Changing a nanobody against a sigma factor domain

The target is the RNA polymerase sigma factor 70 region 4 type 2 domain-containing protein from Bianquea renquensis.

Target sequence: MFPVLGKEVIVDNERLTKALLKLPKLYREVLLLYYFLGYRDEAIGRLYGRCRSTINHRRSMALKRLRKEWEKLKHEE

Starting nanobody, numbered sequentially along the chain: DVQLVESGGGLVQPGGSLRLSCAASESIFRFYPMAWYRQGPGEQRELVAVILLDGMTDYADSVKGRFTISRDNAKNMVYLLMSNLRPEDTAVYYCNRGRRLPWGQGTQVTVSS

Predicted complex (target, then binder):
């Protein structure tokens, strides 16, 4: 389970859990809010005091790092 | 609130193929991870395939190279393409959102020798 802004997100995949834990907190939170809790970039921006385009960029960078960690972990298994 | 309906199962010969479908009643699942599970006779329900955020996928070792999970967000559908089927793939197949939703009735896949 991952706490995000007073909510708990269940990630039912061990490798994805490990990959998410390797990310900076702000990257992890944006991914959890968008992909698990259904917030769009504009709504996330309101939570962090940032515009939609800043959140979009942060999410894109977070995905790139997540995929890198995911592939690294996959090869180690 | 969200209902999942599995379909596409049937009787097939070894080496055959089937495509299972999972329809969701109300929401677009493009943002939430989805998975296929199966339960054979007298066995526990096991994870078969998962499709994650940004289309990352993972499979049980027993089905790697033979099964492909995919999704069509425009149709609110998740699919499991099963190829080169074997008798041990015989099971009731279910889709779910990380085991968080009530299980549907599933769809029976029978691979007869």
């Amino acid at each position: 389970m991952f706490p995000v802004l007073g909510k708990e997100v269940i990630v039912d995949n061990e490798r994805l859990t490990k990959a998410l834990l390797k990310l900076p907190k702000l990257y992890r939170e944006v991914l959890l809010l968008y992909y698990f809790l259904g917030y769009r970039d504009e709504a996330i921006g309101r939570l962090y005091g940032r515009c939609r385009s800043t959140i979009n960029h942060r999410r894109s960078m977070a995905l790139k790092r997540l995929r890198k960690e995911w592939e690294k972990l996959k090869h180690e298994e | 609130d969200v209902q999942l309906v599995e379909s596409g199962g049937g009787l097939v010969q070894p080496g055959g193929s089937l495509r299972l479908s999972c329809a969701a009643s109300e929401s677009i699942f493009r943002f939430y991870p989805m998975a296929w599970y199966r339960q054979g006779p007298g066995e526990q329900r096991e994870l078969v395939a998962v499709i994650l955020l940004d289309g990352m996928t993972d499979y049980a070792d027993s089905v790697k190279g033979r099964f492909t999970i995919s999704r069509d967000n425009a149709k609110n559908m998740v699919y499991l393409l099963m190829s080169n089927l074997r008798p041990e793939d015989t099971a009731v197949y279910y889709c779910n959102r990380g085991r968080r939703l009530p299980w549907g009735q599933g769809t029976q896949v029978t691979v007869s020798s």

All structures and binding effects here are computed, and none has been measured.

Q: What does M56->R do in the nanobody's CDR2 loop?

A: Predicted affinity decreases. M56 lies against the target's helical residues L66, R67 and W70, whereas the mutant has no reliable binding pose. This parent may have trouble fitting a positive charge beside the target's R67. The starting design remains the parent.

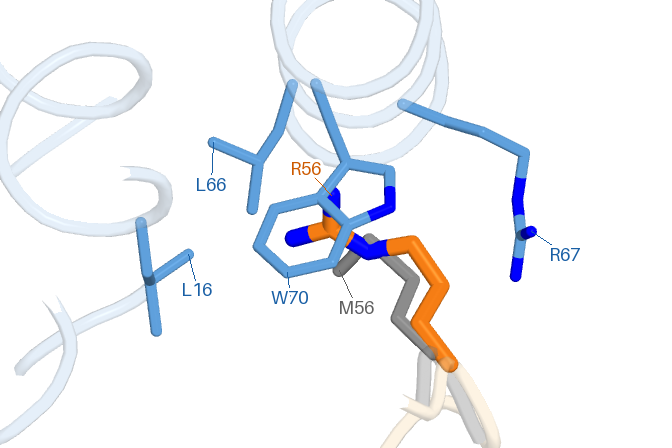
M56->R laid onto the parent's pose near target L66, R67 and W70, with the old side chain gray, the new one orange and target residues blue. Each close-up shows one of several predicted models, with close polar atoms joined by dashes; only those that persist from model to model count as bonds in the text.

Q: How about L53->S, also in CDR2?

A: The mutant is expected to be a weaker binder and is set aside. L53 covers the target's Y35, F36 and L66, and with serine the complex becomes uncertain. A small polar side chain probably leaves too much of that greasy patch exposed.

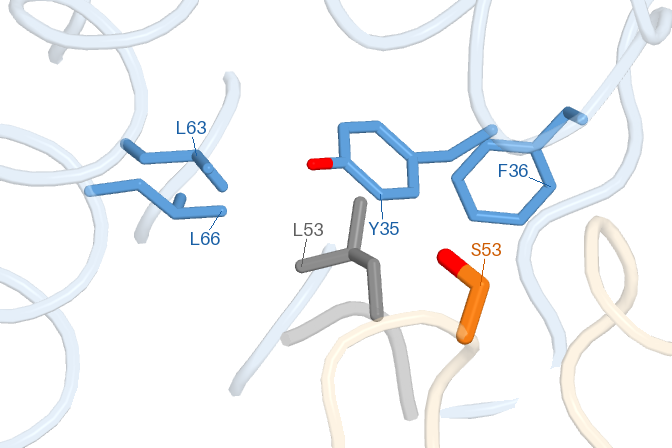
L53->S laid onto the parent's pose, with target Y35, F36, L63 and L66.

Q: What happens with M56->W?

A: This is a predicted loss, so M56 stays. The model cannot confidently place the mutant on the target. Tryptophan is hydrophobic, but its rigid rings may not fit where flexible methionine settles among the target's L66, R67 and W70.

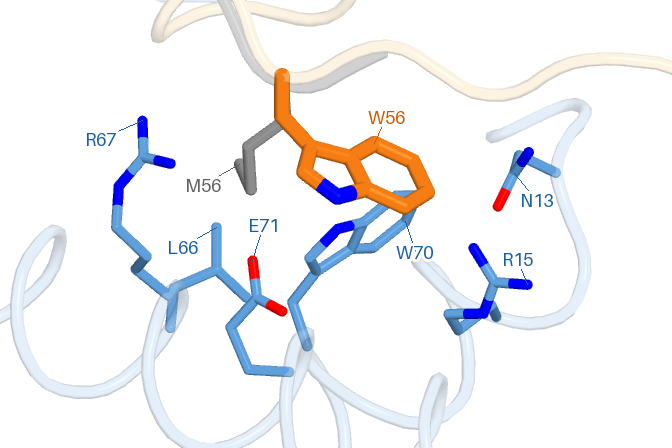
M56->W laid onto the parent's pose, with target residues including L66, R67 and W70.

Q: What comes of D54->Y + R99->Y, in CDR2 and CDR3?

A: Predicted affinity is about the same, and the parent is retained. D54 touches target L63 and meets target R67 through a salt bridge and a backbone hydrogen bond, while Y54 only grazes that area. Position 99 brushes target D12 with either side chain, and the nanobody's F31 loses target Y34. The salt bridge looks dispensable, though the two swaps could be offsetting each other.

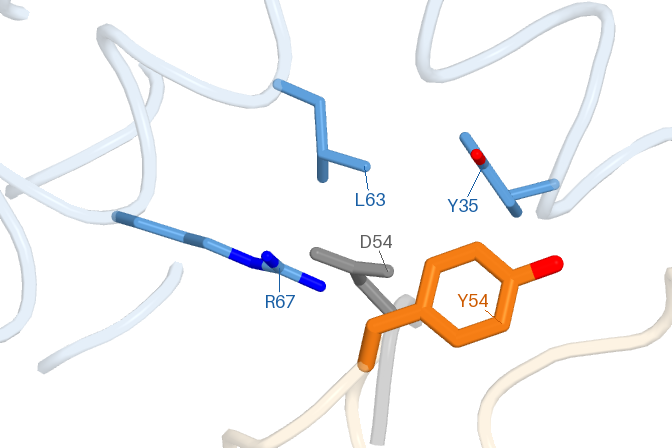
D54->Y beside target Y35, L63 and R67.

Q: And P33->L, in CDR1?

A: Predicted affinity increases, and the mutant becomes the parent. P33 rests on target F36, while L33 only skims target D12, N13 and L16. The whole pose shifts, however. The nanobody's R30 gains a hydrogen bond to the backbone of target Y34 and lies along target G38 and R40. Meanwhile, F31 leaves target Y34, and D54 gives up target L63 and its backbone hydrogen bond to R67. The benefit probably comes from this reseating, perhaps allowed by removing a rigid proline.

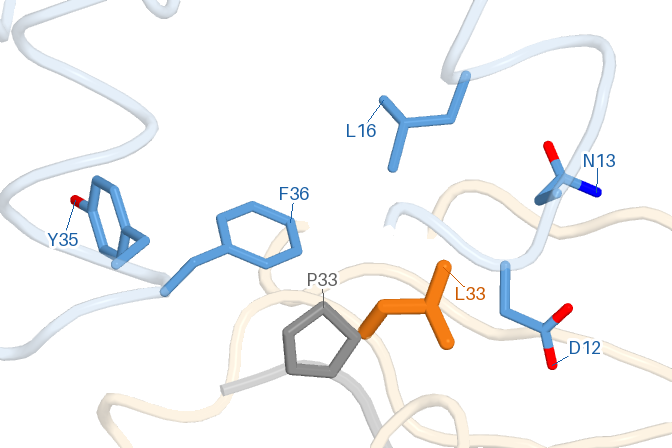
P33->L among target D12, N13, L16, Y35 and F36.

Q: What does L52->E do in CDR2?

A: It is predicted to diminish binding sharply, so L52 stays. Leucine sits against the target's L16 and W70, and glutamate yields no dependable pose. Burying a charge between those hydrophobic side chains is likely costly.

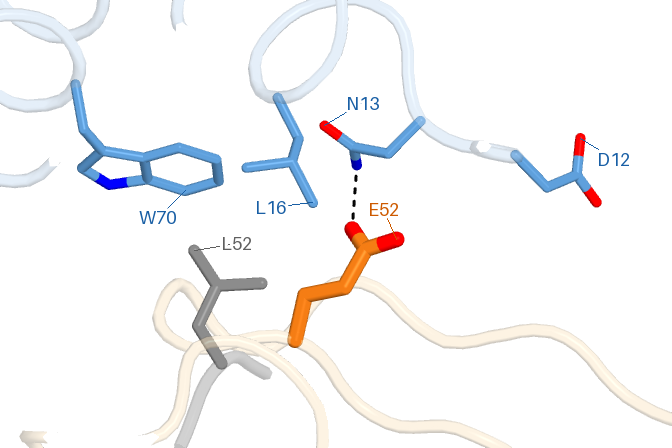
L52->E near target D12, N13, L16 and W70.

Q: How does D58->P fare, at the end of CDR2?

A: Predicted affinity is far lower, and the swap is dropped. D58 forms a salt bridge with target R15, hydrogen-bonds to N13 and touches W70, although it also lies near the target's like-charged E77. The proline mutant has no convincing pose. Proline cannot supply those polar bonds and may also distort the backbone.

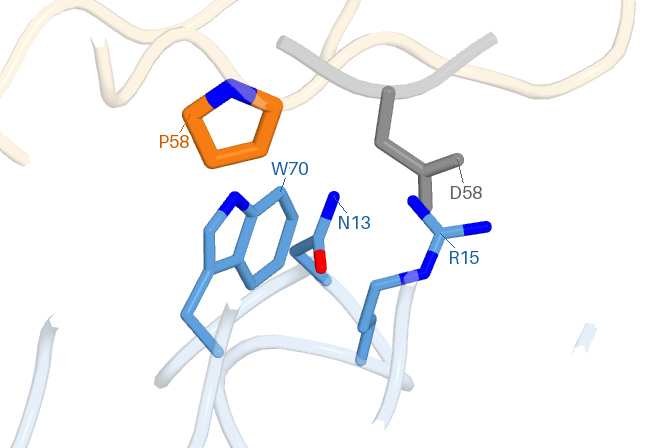
D58->P beside target N13, R15 and W70.

Q: What about L52->K?

A: This is a large predicted loss, and the parent stands. Leucine's contact with target L16 and W70 gives way to an unresolved pose. Since both charges fare badly, the site most likely needs a nonpolar side chain.

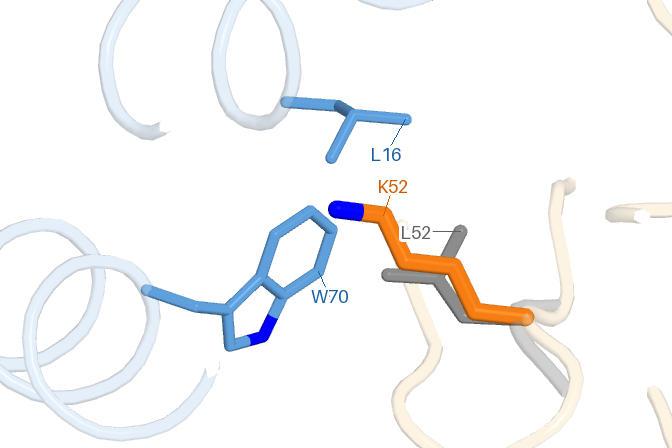
L52->K laid onto the parent's pose, with target L16 and W70.

Q: What is the effect of Y32->W in CDR1?

A: Predicted affinity decreases, so tyrosine is retained. Y32 touched only target F36 in the starting design, but in this parent it occupies a hydrophobic pocket of target L16, Y35, F36, L63 and L66. Tryptophan keeps these neighbors and also reaches target L20 and L31. The extra contact does not pay, perhaps because the larger ring crowds the pocket.

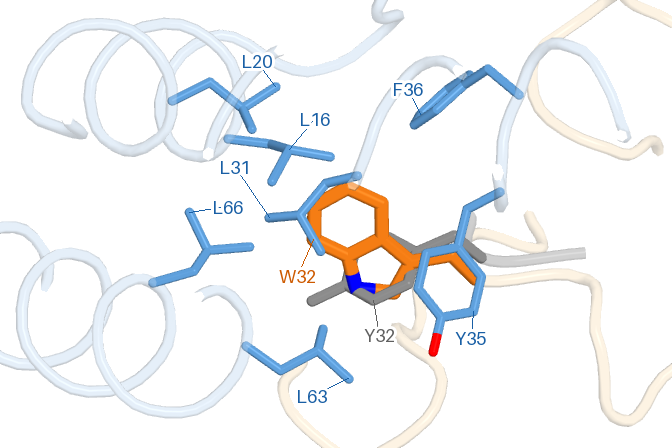
Y32->W among target L16, L20, L31, Y35, F36, L63 and L66.

Q: What follows from D54->I?

A: The mutant is expected to be a weaker binder and is not kept. The salt bridge to target R67 is replaced by a backbone hydrogen bond, and the nanobody's T57 gains one to target K74. Elsewhere, Y32 loses target L66, and the framework residue Y37 loses its hydrogen bond and packing with target D12. Branched isoleucine may strain the loop enough to loosen these distant contacts.

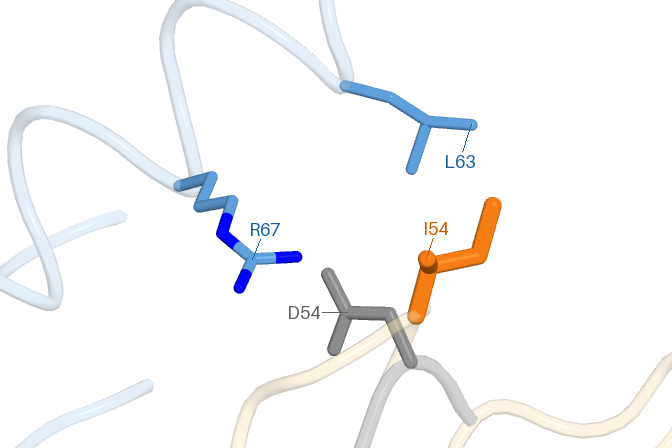
D54->I near target L63 and R67.

Q: What does M56->R do now that the parent carries L33?

A: Predicted affinity decreases steeply, and M56 stays. Methionine lies against target R67 and W70, while arginine leaves the pose in doubt. This parent, too, seems unable to accommodate the charge near R67.

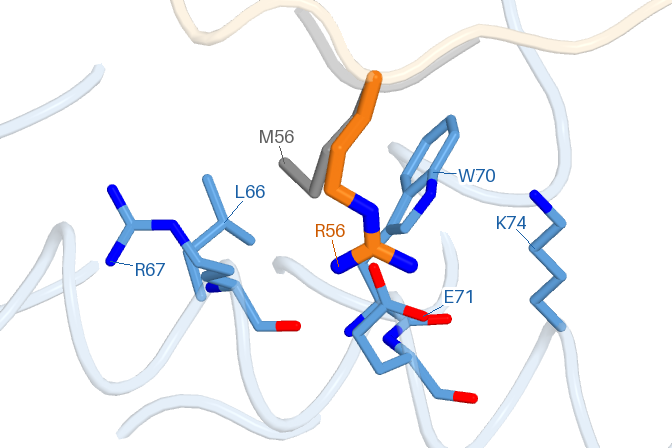
M56->R laid onto the parent's pose, with target L66, R67, W70, E71 and K74.

Q: How about Y32->D?

A: Predicted affinity is much lower, so the parent is unchanged. Tyrosine fills the pocket around target L16, Y35 and F36, and no trustworthy pose emerges with aspartate. A short, charged side chain would presumably leave the pocket both empty and poorly matched.

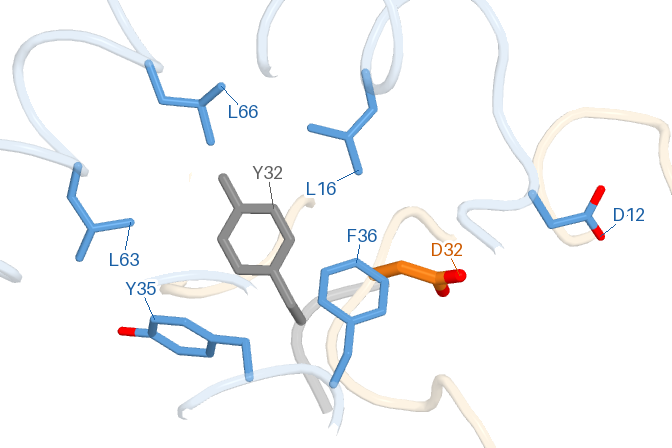
Y32->D with target residues including L16, Y35, F36, L63 and L66.

Q: What happens with R100->K in CDR3?

A: The result is a large predicted loss, and the swap is discarded. R100 leans on target F36 and hydrogen-bonds to its backbone, whereas lysine finds no stable partner. Neighboring R99 also loses its packing and salt bridge with target D12. Positive charge alone seems insufficient here, and arginine's flat end group may help seat the loop.

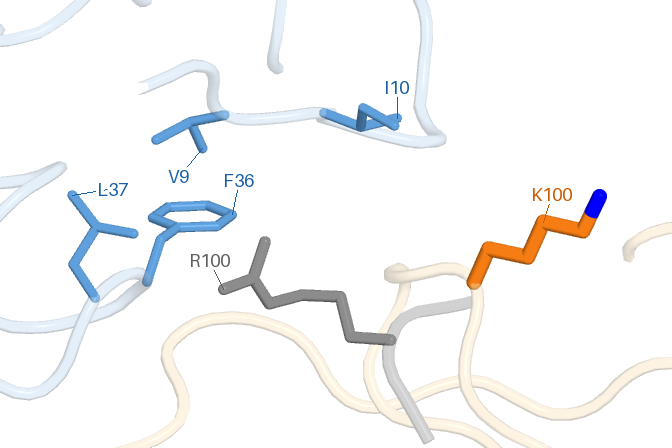
R100->K near target V9, I10, F36 and L37.

Q: And V50->L, at the start of CDR2?

A: It is predicted to diminish binding, so valine stays. Leucine keeps valine's contact with target N13 and adds W70. But the nanobody's D58 loses its hydrogen bond to target N13, R30 leaves target R40, and Y37 no longer packs against target D12. The added bulk may nudge the two surfaces out of register.

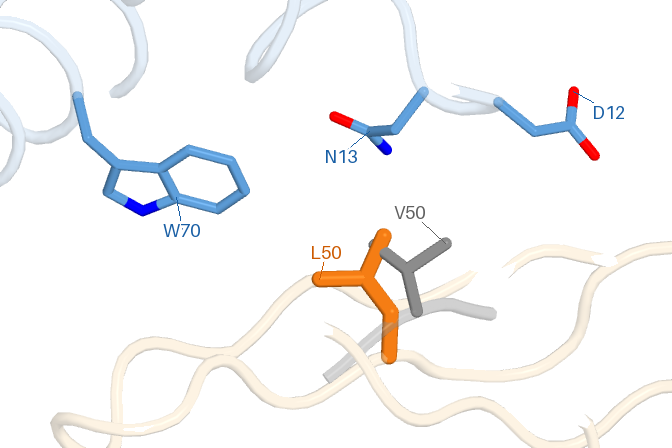
V50->L beside target D12, N13 and W70.

Q: What comes of G98->S + R100->H in CDR3?

A: The pair is a predicted gain and forms the new parent. Position 98 only grazes the target's loop residues I10 and D12, before and after. H100 rests against target I10, where R100 engaged F36, and R99 gains a backbone hydrogen bond to target D12. Farther away, D54 trades its salt bridge to target R67 for a backbone hydrogen bond, and Y37 loses packing against target D12. CDR3 may fit the target loop better, but this mutant cannot divide the credit between the swaps.

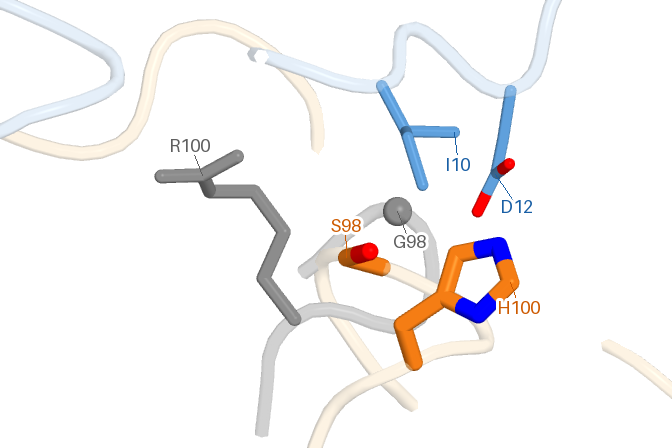
G98->S + R100->H near target I10 and D12, with the old binder laid onto the new pose.

Q: How does Y32->F + M56->R fare?

A: Predicted affinity is essentially unchanged, and the parent stays. F32 meets the same pocket residues as tyrosine, suggesting that the ring matters more than the hydroxyl. R56 keeps methionine's contacts with target R67 and W70 and forms a salt bridge to E71, perhaps offsetting repulsion from R67. The nanobody loses the R30 hydrogen bond to target G38, the L52 contact with target L16 and the D54 hydrogen bond to target R67. Arginine at 56 is therefore tolerated in some settings, though it is unclear whether F32 or the changed CDR3 makes the difference.

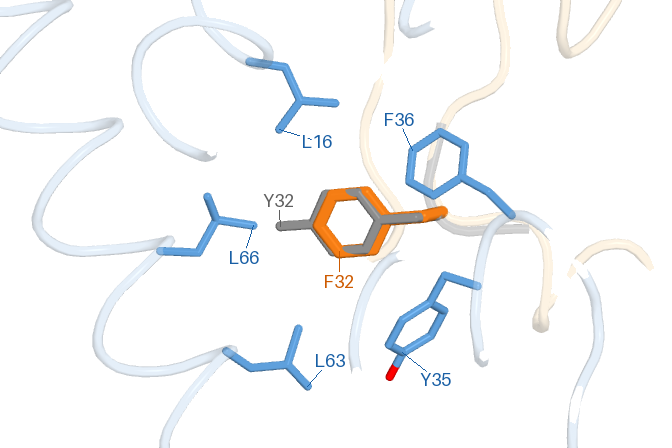
Y32->F among target L16, Y35, F36, L63 and L66.

Q: What does D54->G do?

A: The mutant is expected to be a stronger binder and takes over as parent. Both residues make a backbone hydrogen bond to target R67, so that link needs no side chain. The nanobody's R30 gains a hydrogen bond to target Y34, while D58 loses packing against target R15. Glycine may let the loop turn with less strain, which would also fit the predicted loss with isoleucine.

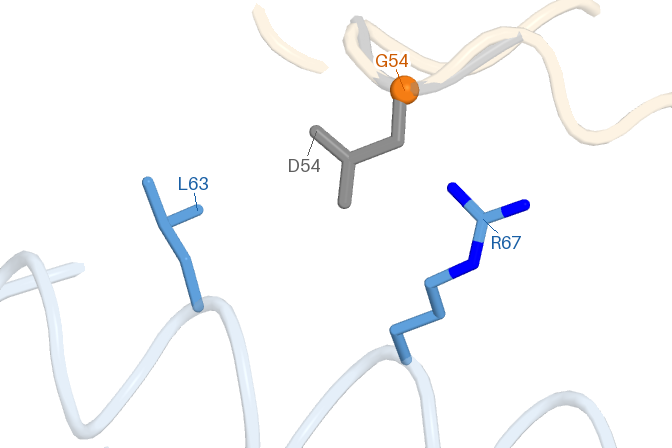
D54->G near target L63 and R67.

Q: What about Y32->R?

A: Predicted affinity is far lower, and Y32 stays. Arginine leaves the hydrophobic pocket and only brushes target D12 and F36. The pose shifts, bringing the nanobody's L33 against target N13 and W70, and V50 against W70, while R30 loses its hydrogen bonds to target Y34 and G38. As with aspartate, the pocket appears to exclude a charge.

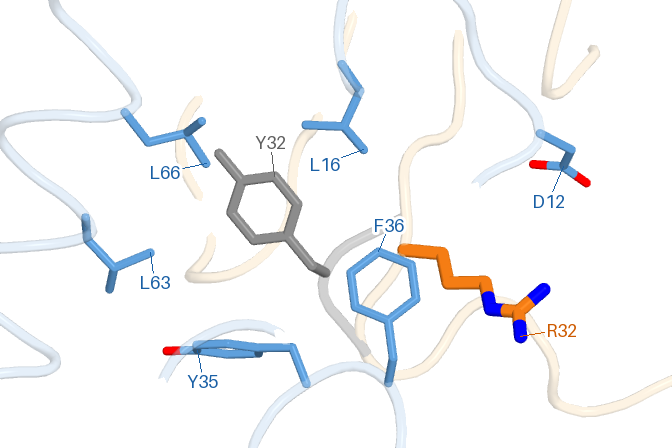
Y32->R with target residues including D12, L16, Y35 and F36.

Q: What happens with S98->G?

A: Predicted affinity decreases, so serine is retained. S98 lightly touches target I10 and D12, and glycine grazes only D12. The nanobody's R99 loses its backbone hydrogen bond to target D12, although R97 gains bonds to the backbone of target Y35 and F36, and Y37 regains packing against D12. This reversal isolates a contribution from serine, which may work by steadying CDR3.

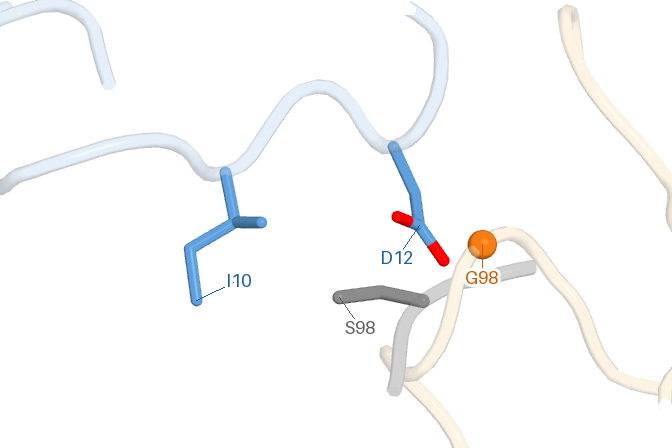
S98->G beside target I10 and D12.

The best design carries P33->L + D54->G + G98->S + R100->H. Its predicted affinity is far higher than that of the starting nanobody, and its interface is modelled with confidence.

Final sequence: DVQLVESGGGLVQPGGSLRLSCAASESIFRFYLMAWYRQGPGEQRELVAVILLGGMTDYADSVKGRFTISRDNAKNMVYLLMSNLRPEDTAVYYCNRSRHLPWGQGTQVTVSS

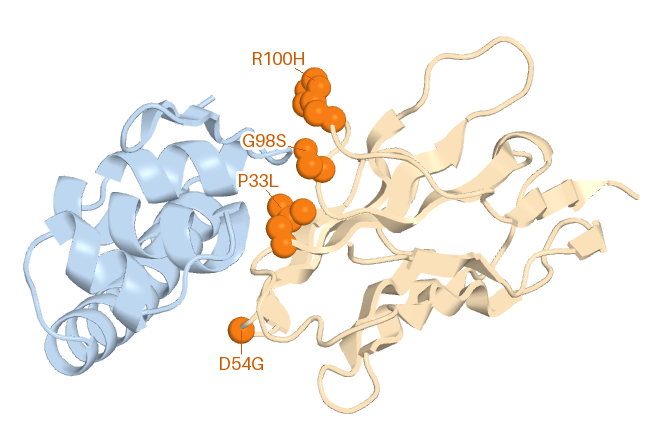
The final complex, with the target pale blue, the nanobody pale orange and the side chains that differ from the start as orange spheres.

The predictions favor a snug hydrophobic center. Binder position 32 needs a tyrosine-sized aromatic ring in the pocket of target L16, Y35, F36, L63 and L66. Leucine suits position 52 against target L16 and W70, position 53 against Y35, and position 33 against L16. Methionine is the dependable choice at 56, along target R67 and W70.

Around that center, the favored design makes polar links: R30 to target Y34 and the backbone of G38 and Y39, D58 to target N13 and R15, and Y37 and R99 to target D12. Glycine at 54 and serine at 98 probably help by shaping their loops, with H100 resting on target I10.

The predictions argue against charges at 32 or 52, extra bulk at 32 or 50, serine at 53, isoleucine at 54, tryptophan at 56, proline at 58 and lysine at 100. Arginine at 56 is risky, having been tolerated in only one combination.